# Editing a minibinder against PTS sugar transporter subunit IIA

The target is PTS sugar transporter subunit IIA from Enterocloster.

Target sequence: MAVLEKNQIITGEKFENKEALFKYVGKIALENGIIDSVDGFVEGLFEREHEMSTCFEDGIAIPHCRNASVKTAAIFIVRSMNAVEWDAQHNQADFIVLLAVPMGENDTHINLLSCVARKLVDETFKKKILALTDAGELYLSFNEVITK

Starting binder: MRKRITAKEFDEFLLSDEFFEFLKESNKKFGISEDHLIFFLLYSKYLFEAAERDGDDVYDELYEKYPKRFGISEEKWDEIFDAAEEAIEKFRER

Predicted starting complex, target first:
Amino acid sequence: MAVLEKNQIITGEKFENKEALFKYVGKIALENGIIDSVDGFVEGLFEREHEMSTCFEDGIAIPHCRNASVKTAAIFIVRSMNAVEWDAQHNQADFIVLLAVPMGENDTHINLLSCVARKLVDETFKKKILALTDAGELYLSFNEVITK
Amino acid sequence: MRKRITAKEFDEFLLSDEFFEFLKESNKKFGISEDHLIFFLLYSKYLFEAAERDGDDVYDELYEKYPKRFGISEEKWDEIFDAAEEAIEKFRER
């Protein structure tokens, strides 16, 4: 369904703002061969954010994009050490589930977003991941989501 | 008298064929993207949980708040919510 490598789980970092977070993820995405342009990737994420904020409840945000810079479907988990202002309504996020999908893969996009969304409304799963700070445990939890 | 769907029933709806039909029909009928609909449904789960926990006043407060959070008109929000309620009613009648 989507690529999730261990270095796509990011913990122990602070971010000045949402743009800095997106660029940090973009560098890893480029290194992993998931995207071909950090600037294009970040622009695509902001284009989606501009349509409607991806901030959710409990400090969780689900930024996502479907654009030409993305070469393979992937998920990134960022557990930020600080809350990041996410939108014009001043909502704050410190747990980010970022989804990247290639242009023209509509079924993949909807399936991945729906799969993640269903887990995040599961209170047991949500409470578990919000309590985890270890990258390995976060990796195992989310790898289980995307392989089912 | 119609009964508000519980948070548990809503979780079951999210796993149902009616949910996936609702996503596809709403995209075609309303021109709103499927990912906006998914976020709408995530917030709707909190509406149902709030009603169960804290009562209908909290539900009403959040229902008025969420169109502004999405940056969409109240009319569009009402149309989507009405369609979701119809899909949930079909799910409950199975």

Every structure and binding outcome described here is a computational prediction, not a measurement.

## Arginine in place of Tyr46

With arginine in place of Tyr46, the binder is predicted to perform like the running best, the starting design. The tyrosine, on binder helix 3, only grazes target Glu57 and Glu123, whereas arginine lies against Glu57 and forms a salt bridge with it. The charges suit each other but bring no clear gain, so tyrosine stays.

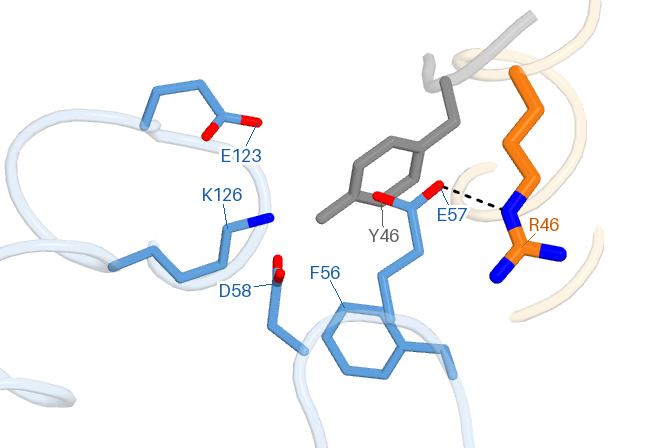
Arginine (orange) in place of Tyr46 (gray), with target residues in blue, including Glu57 and Glu123. These views use one predicted model apiece and draw its polar contacts as dashes; the discussion ignores those that don't recur across predictions.

## Aspartate in place of Phe19

With aspartate in place of Phe19, the binder ends up binding worse in the model. The ring, on helix 2, rests against target Arg118, and the variant has no dependable placement. An acid might seem a natural partner for arginine, but the large nonpolar surface apparently matters more.

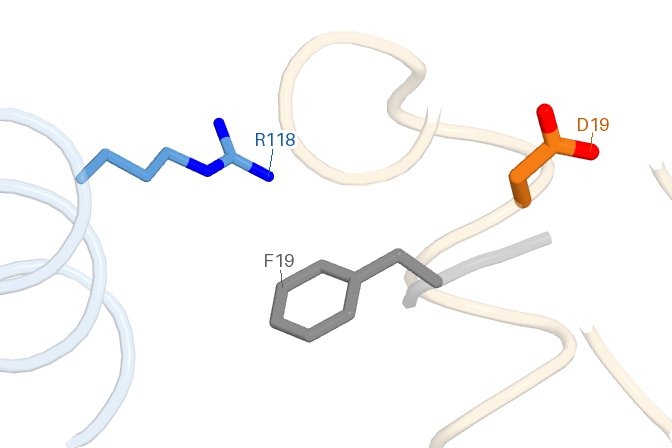
Aspartate in place of Phe19 near target Arg118, with the variant overlaid on the earlier pose.

## Asparagine in place of Asp35, valine in place of Glu49

Predicted binding by the variant with asparagine in place of Asp35 and valine in place of Glu49 trails that of the running best. Both sites are on helix 3. Asp35 forms a salt bridge with target Arg48 and hydrogen bonds with His64 and His109, while Glu49 sits near the like-charged target Glu123. The variant's pose is uncertain. Losing the charge at position 35 is a plausible cause, but the edits cannot be separated.

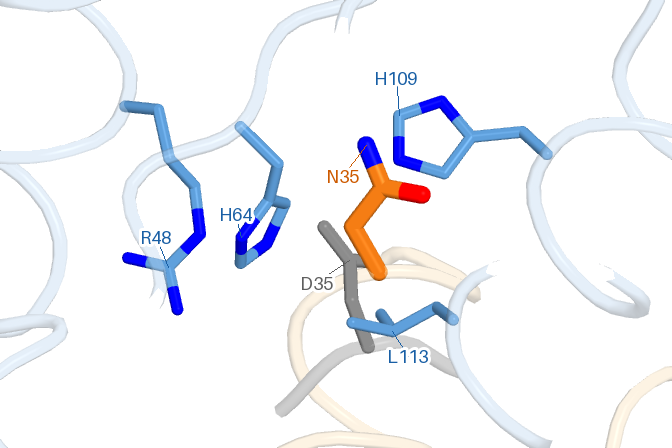
Asparagine in place of Asp35, with target Arg48, His64 and His109.

## Arginine in place of Asp35

Arginine in place of Asp35 likely makes the binder looser than the running best, and no reliable pose emerges. A long, positive side chain facing target Arg48 probably brings repulsion and crowding where aspartate brings attraction.

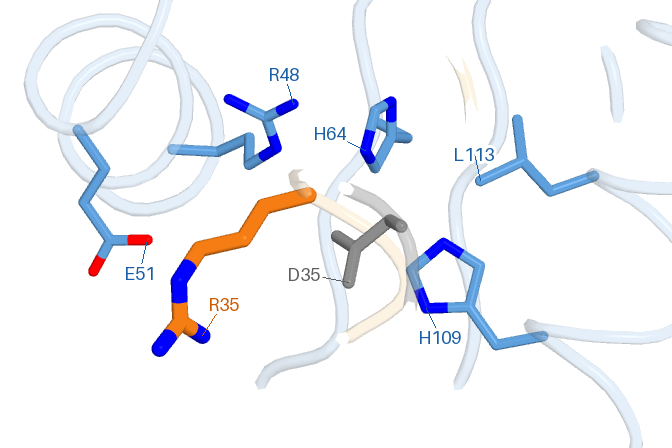
Arginine in place of Asp35, with target Arg48, Glu51, His64 and His109.

## Glycine in place of Glu34, arginine in place of Asp35

For the variant with glycine in place of Glu34 and arginine in place of Asp35, predicted affinity falls, and the docking is unsettled. Glycine removes a helix 3 side chain that leans on target Ile110. Since the arginine is unfavorable alone, the glycine's own effect is unknown.

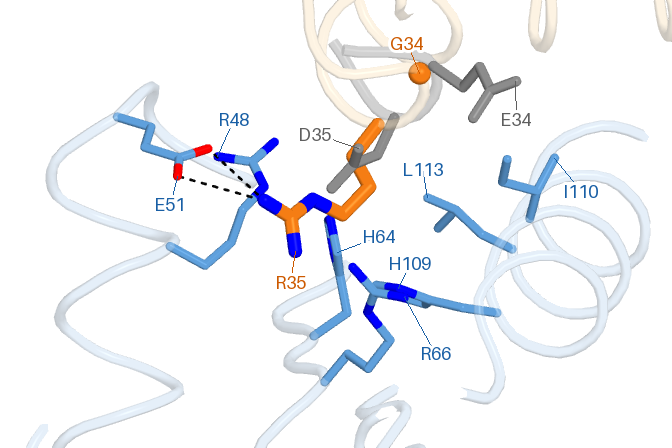
Glycine in place of Glu34 and arginine in place of Asp35, with target Arg48, His109 and Ile110.

## Lysine in place of Leu42, methionine in place of Glu49

With lysine in place of Leu42 and methionine in place of Glu49, affinity probably sinks below that of the running best. Leu42, on helix 3, fits against the nonpolar target residues Phe56, Ala117 and Val121. The variant cannot be placed with confidence. Burying a charge there could outweigh any relief of repulsion from target Glu123, although neither edit is tested alone.

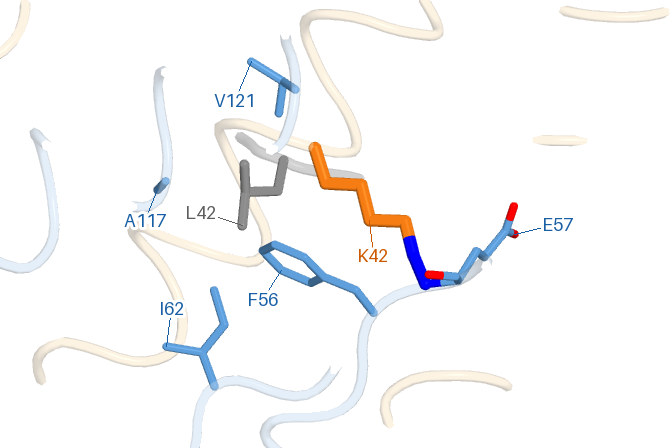
Lysine in place of Leu42, with target Phe56, Ala117 and Val121.

## Aspartate in place of Leu42, phenylalanine in place of Tyr43

With aspartate in place of Leu42 and phenylalanine in place of Tyr43, the binder is expected to underperform the running best. Aspartate brings a charge to the same nonpolar patch, while phenylalanine lacks the hydroxyl that lets Tyr43 hydrogen bond to the backbone of target Cys55. Either could explain the result, and no trustworthy pose is available to decide.

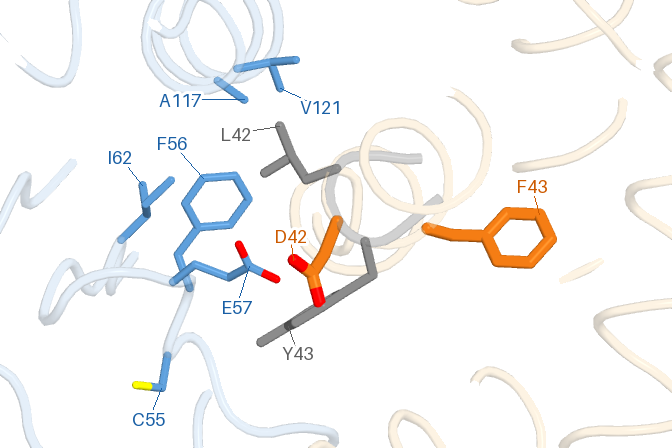
Aspartate in place of Leu42 and phenylalanine in place of Tyr43, with target Cys55, Phe56 and Val121.

## Valine in place of Phe20

As for valine in place of Phe20, the modelled binder ends up binding about as well as before. Neither side chain at this helix 2 position touches the target consistently, which may explain the tolerance. Phenylalanine stays.

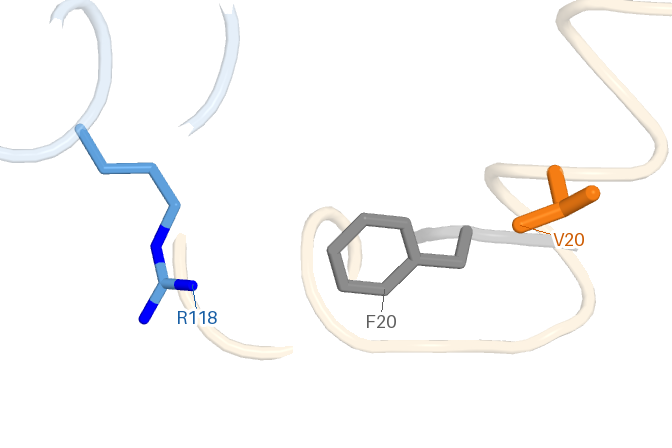
Valine in place of Phe20, with target Arg118.

## Arginine in place of Glu34

Computed binding by the variant with arginine in place of Glu34 trails that of the running best, and its pose is doubtful. The glutamate's only steady contact is with target Ile110, which does not explain why this charge reversal is unfavorable.

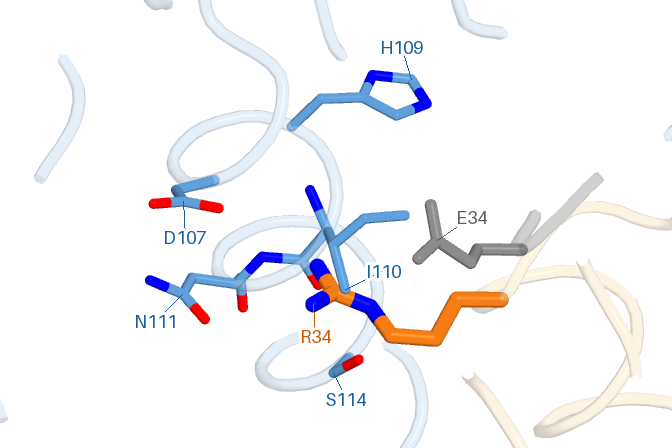
Arginine in place of Glu34 near target Asp107 and Ile110, with the variant overlaid on the earlier pose.

## Glutamine in place of Arg69

Glutamine in place of Arg69 likely makes the binder tighter, and this variant becomes the running best. The arginine, on helix 4, hydrogen bonds to the backbone of target Phe56, whereas glutamine merely brushes target Gln89 and Asn91. A shorter, neutral side chain may sit more easily beside these loops, but the contacts do not account for the gain.

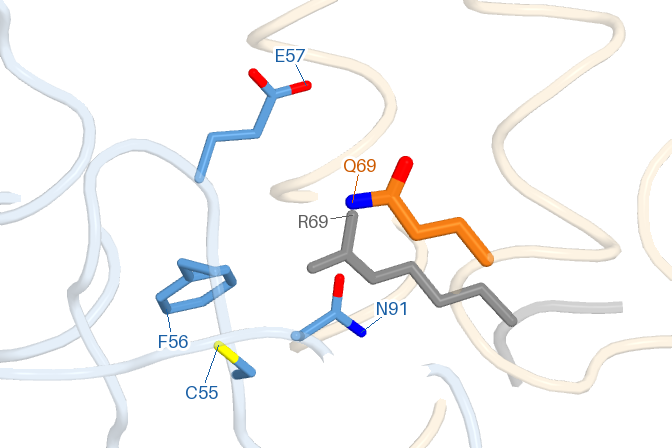
Glutamine in place of Arg69, with target Phe56, Glu57 and Asn91.

## Glutamate in place of Asp35

For the variant with glutamate in place of Asp35, predicted affinity falls. Glutamate keeps the hydrogen bond to target His109 and the contact with Leu113, but loses the Arg48 salt bridge and the His64 hydrogen bond. The charge is unchanged, so this site appears to select for length as well: one extra methylene is enough to misplace the carboxylate.

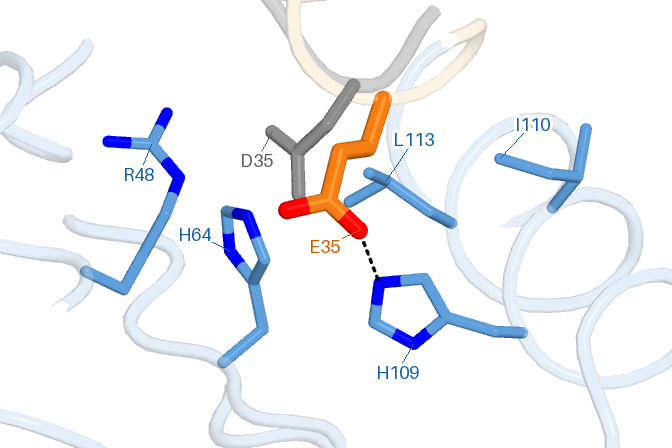
Glutamate in place of Asp35, with target Arg48, His64, His109 and Leu113.

## Isoleucine in place of Tyr43

With isoleucine in place of Tyr43, affinity probably drops below that of the running best. Isoleucine still touches target Phe56 but cannot hydrogen bond to the Cys55 backbone. Elsewhere, binder Leu15 loses contact with target Arg118, binder His36 with target Glu51, and binder Phe39 with target Leu113. The tyrosine may therefore help seat the whole binder.

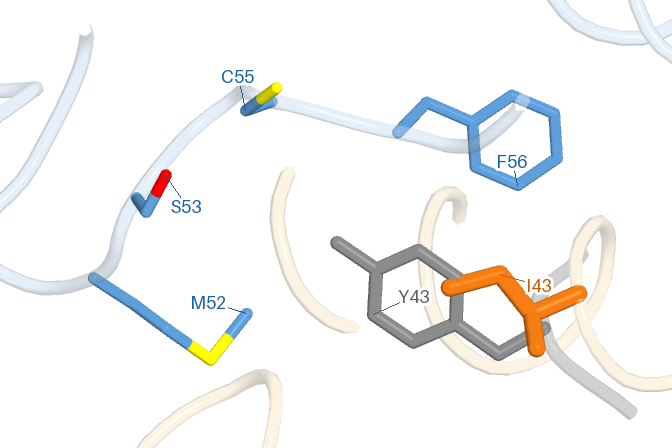
Isoleucine in place of Tyr43, with target Cys55 and Phe56.

## Aspartate in place of Leu23, lysine in place of Tyr46

With aspartate in place of Leu23 and lysine in place of Tyr46, the binder is predicted to underperform the running best by a wide margin. Leu23, on helix 2, just reaches target Ile110, and Tyr46 now rests on target Val121. The variant has no convincing pose. Position 46 tolerated arginine earlier, so suspicion falls on the aspartate, which might destabilize the binder's fold, but this remains unproven.

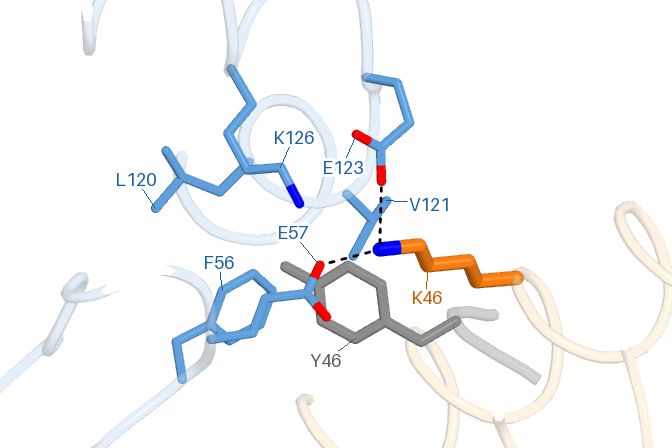
Lysine in place of Tyr46, with target Glu57, Val121 and Glu123.

## Valine in place of Ile38

As for valine in place of Ile38, the binder ends up binding better in the prediction, and the edit is carried forward. The isoleucine, on helix 3, meets target Ile110, Leu113 and Ser114, while valine keeps only Leu113. Trimming a carbon may let the helices settle together more comfortably, despite the lost contacts.

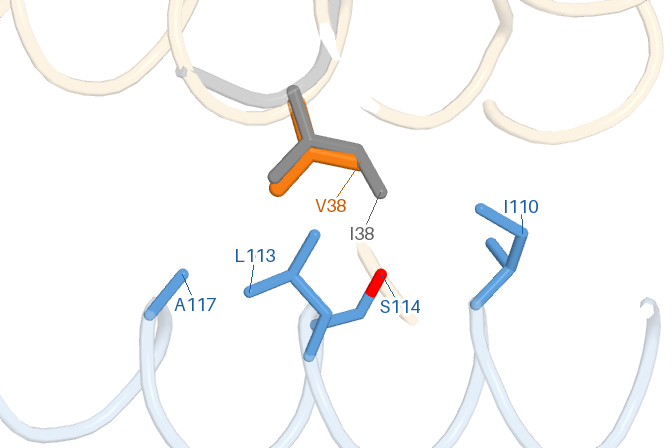
Valine in place of Ile38, with target Ile110, Leu113 and Ser114.

## Serine in place of Lys45

Predicted binding by the variant with serine in place of Lys45 surpasses that of the running best, so serine is kept. Both side chains touch target Val121 from helix 3, leaving the gain unexplained by contacts. A small, neutral residue may suit this nonpolar neighbor better than a long, charged one.

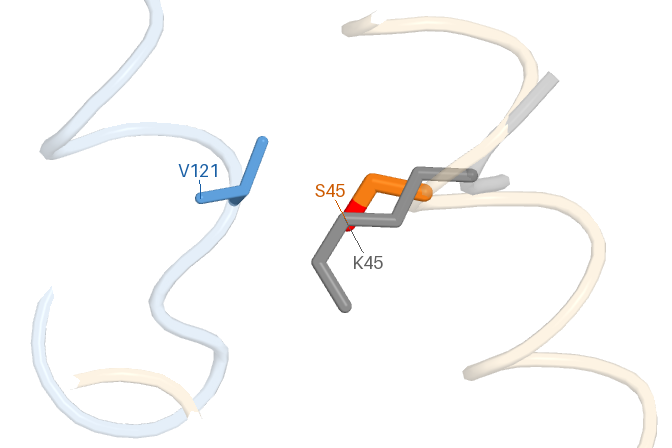
Serine in place of Lys45, with target Val121.

## Leucine in place of Ile5, phenylalanine in place of Leu14

Leucine in place of Ile5 and phenylalanine in place of Leu14 likely make the binder tighter, and both are kept. Position 5, in a loop, has no lasting target contact before or after. On helix 1, Leu14 touches only target Arg118, whereas phenylalanine spreads across Ala117, Arg118 and Val121 and hydrogen bonds to Arg118 through its backbone.

The neighborhood shifts too. The backbone of binder Ser16 gains a hydrogen bond to target Arg118, and binder Phe20 now meets target Ser114 and Arg118. Binder Phe10 leaves target Val121, and binder Asp11 loses a salt bridge to Arg118. The new ring is the likelier cause of the gain, but it is not tested alone.

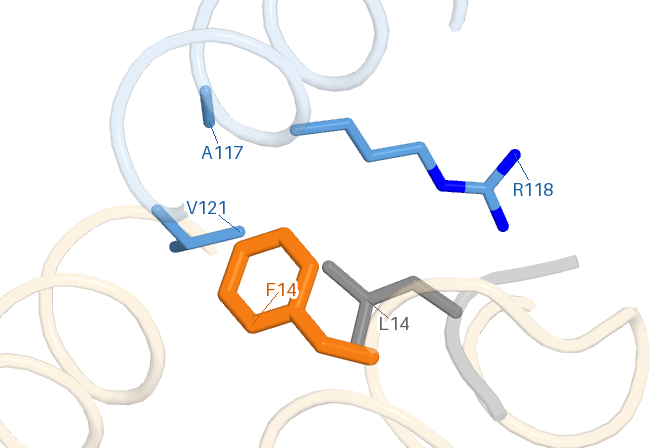
Phenylalanine in place of Leu14, with target Ala117, Arg118 and Val121 and the old binder overlaid on the new pose.

## The final design

The best design overall carries Leu5, Phe14, Val38, Ser45 and Gln69. It is predicted to bind far better than the starting binder, with a confidently modelled interface in which Gln69 now hydrogen bonds to target Asp87 and Asn91.

Final binder: MRKRLTAKEFDEFFLSDEFFEFLKESNKKFGISEDHLVFFLLYSSYLFEAAERDGDDVYDELYEKYPKQFGISEEKWDEIFDAAEEAIEKFRER

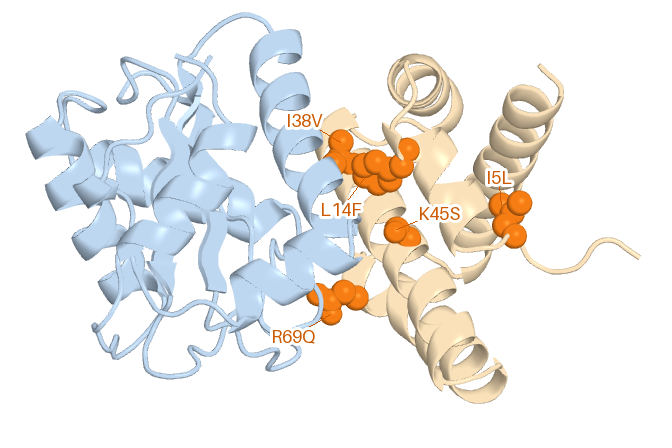
The final complex, with the target pale blue, the binder pale orange and the changed side chains as orange spheres.

## What the target wants from a binder

The predictions favor an interface centered on binder helix 3. Position 35 calls for aspartate, a short acid that fits target Arg48, His64 and His109 together. Position 43 favors tyrosine, which both touches target Phe56 and bonds to the Cys55 backbone. Between them, binder Phe39 and Leu42 cover nonpolar target surface that includes Met52, Ile62, Phe56 and Ala117.

Around target Ser114, Arg118 and Val121, the favored design presents aromatic rings at binder positions 14, 19 and 20. Smaller side chains are preferred elsewhere: valine at 38, serine at 45 and glutamine at 69.

The predictions argue against replacing binder Asp35 or Tyr43, putting aspartate at 19 or putting arginine at 34. Charges at 23 and 42 also look risky, though they appear only in paired edits. An added salt bridge does not guarantee better predicted binding, and a side chain that touches less of the target can be the better fit.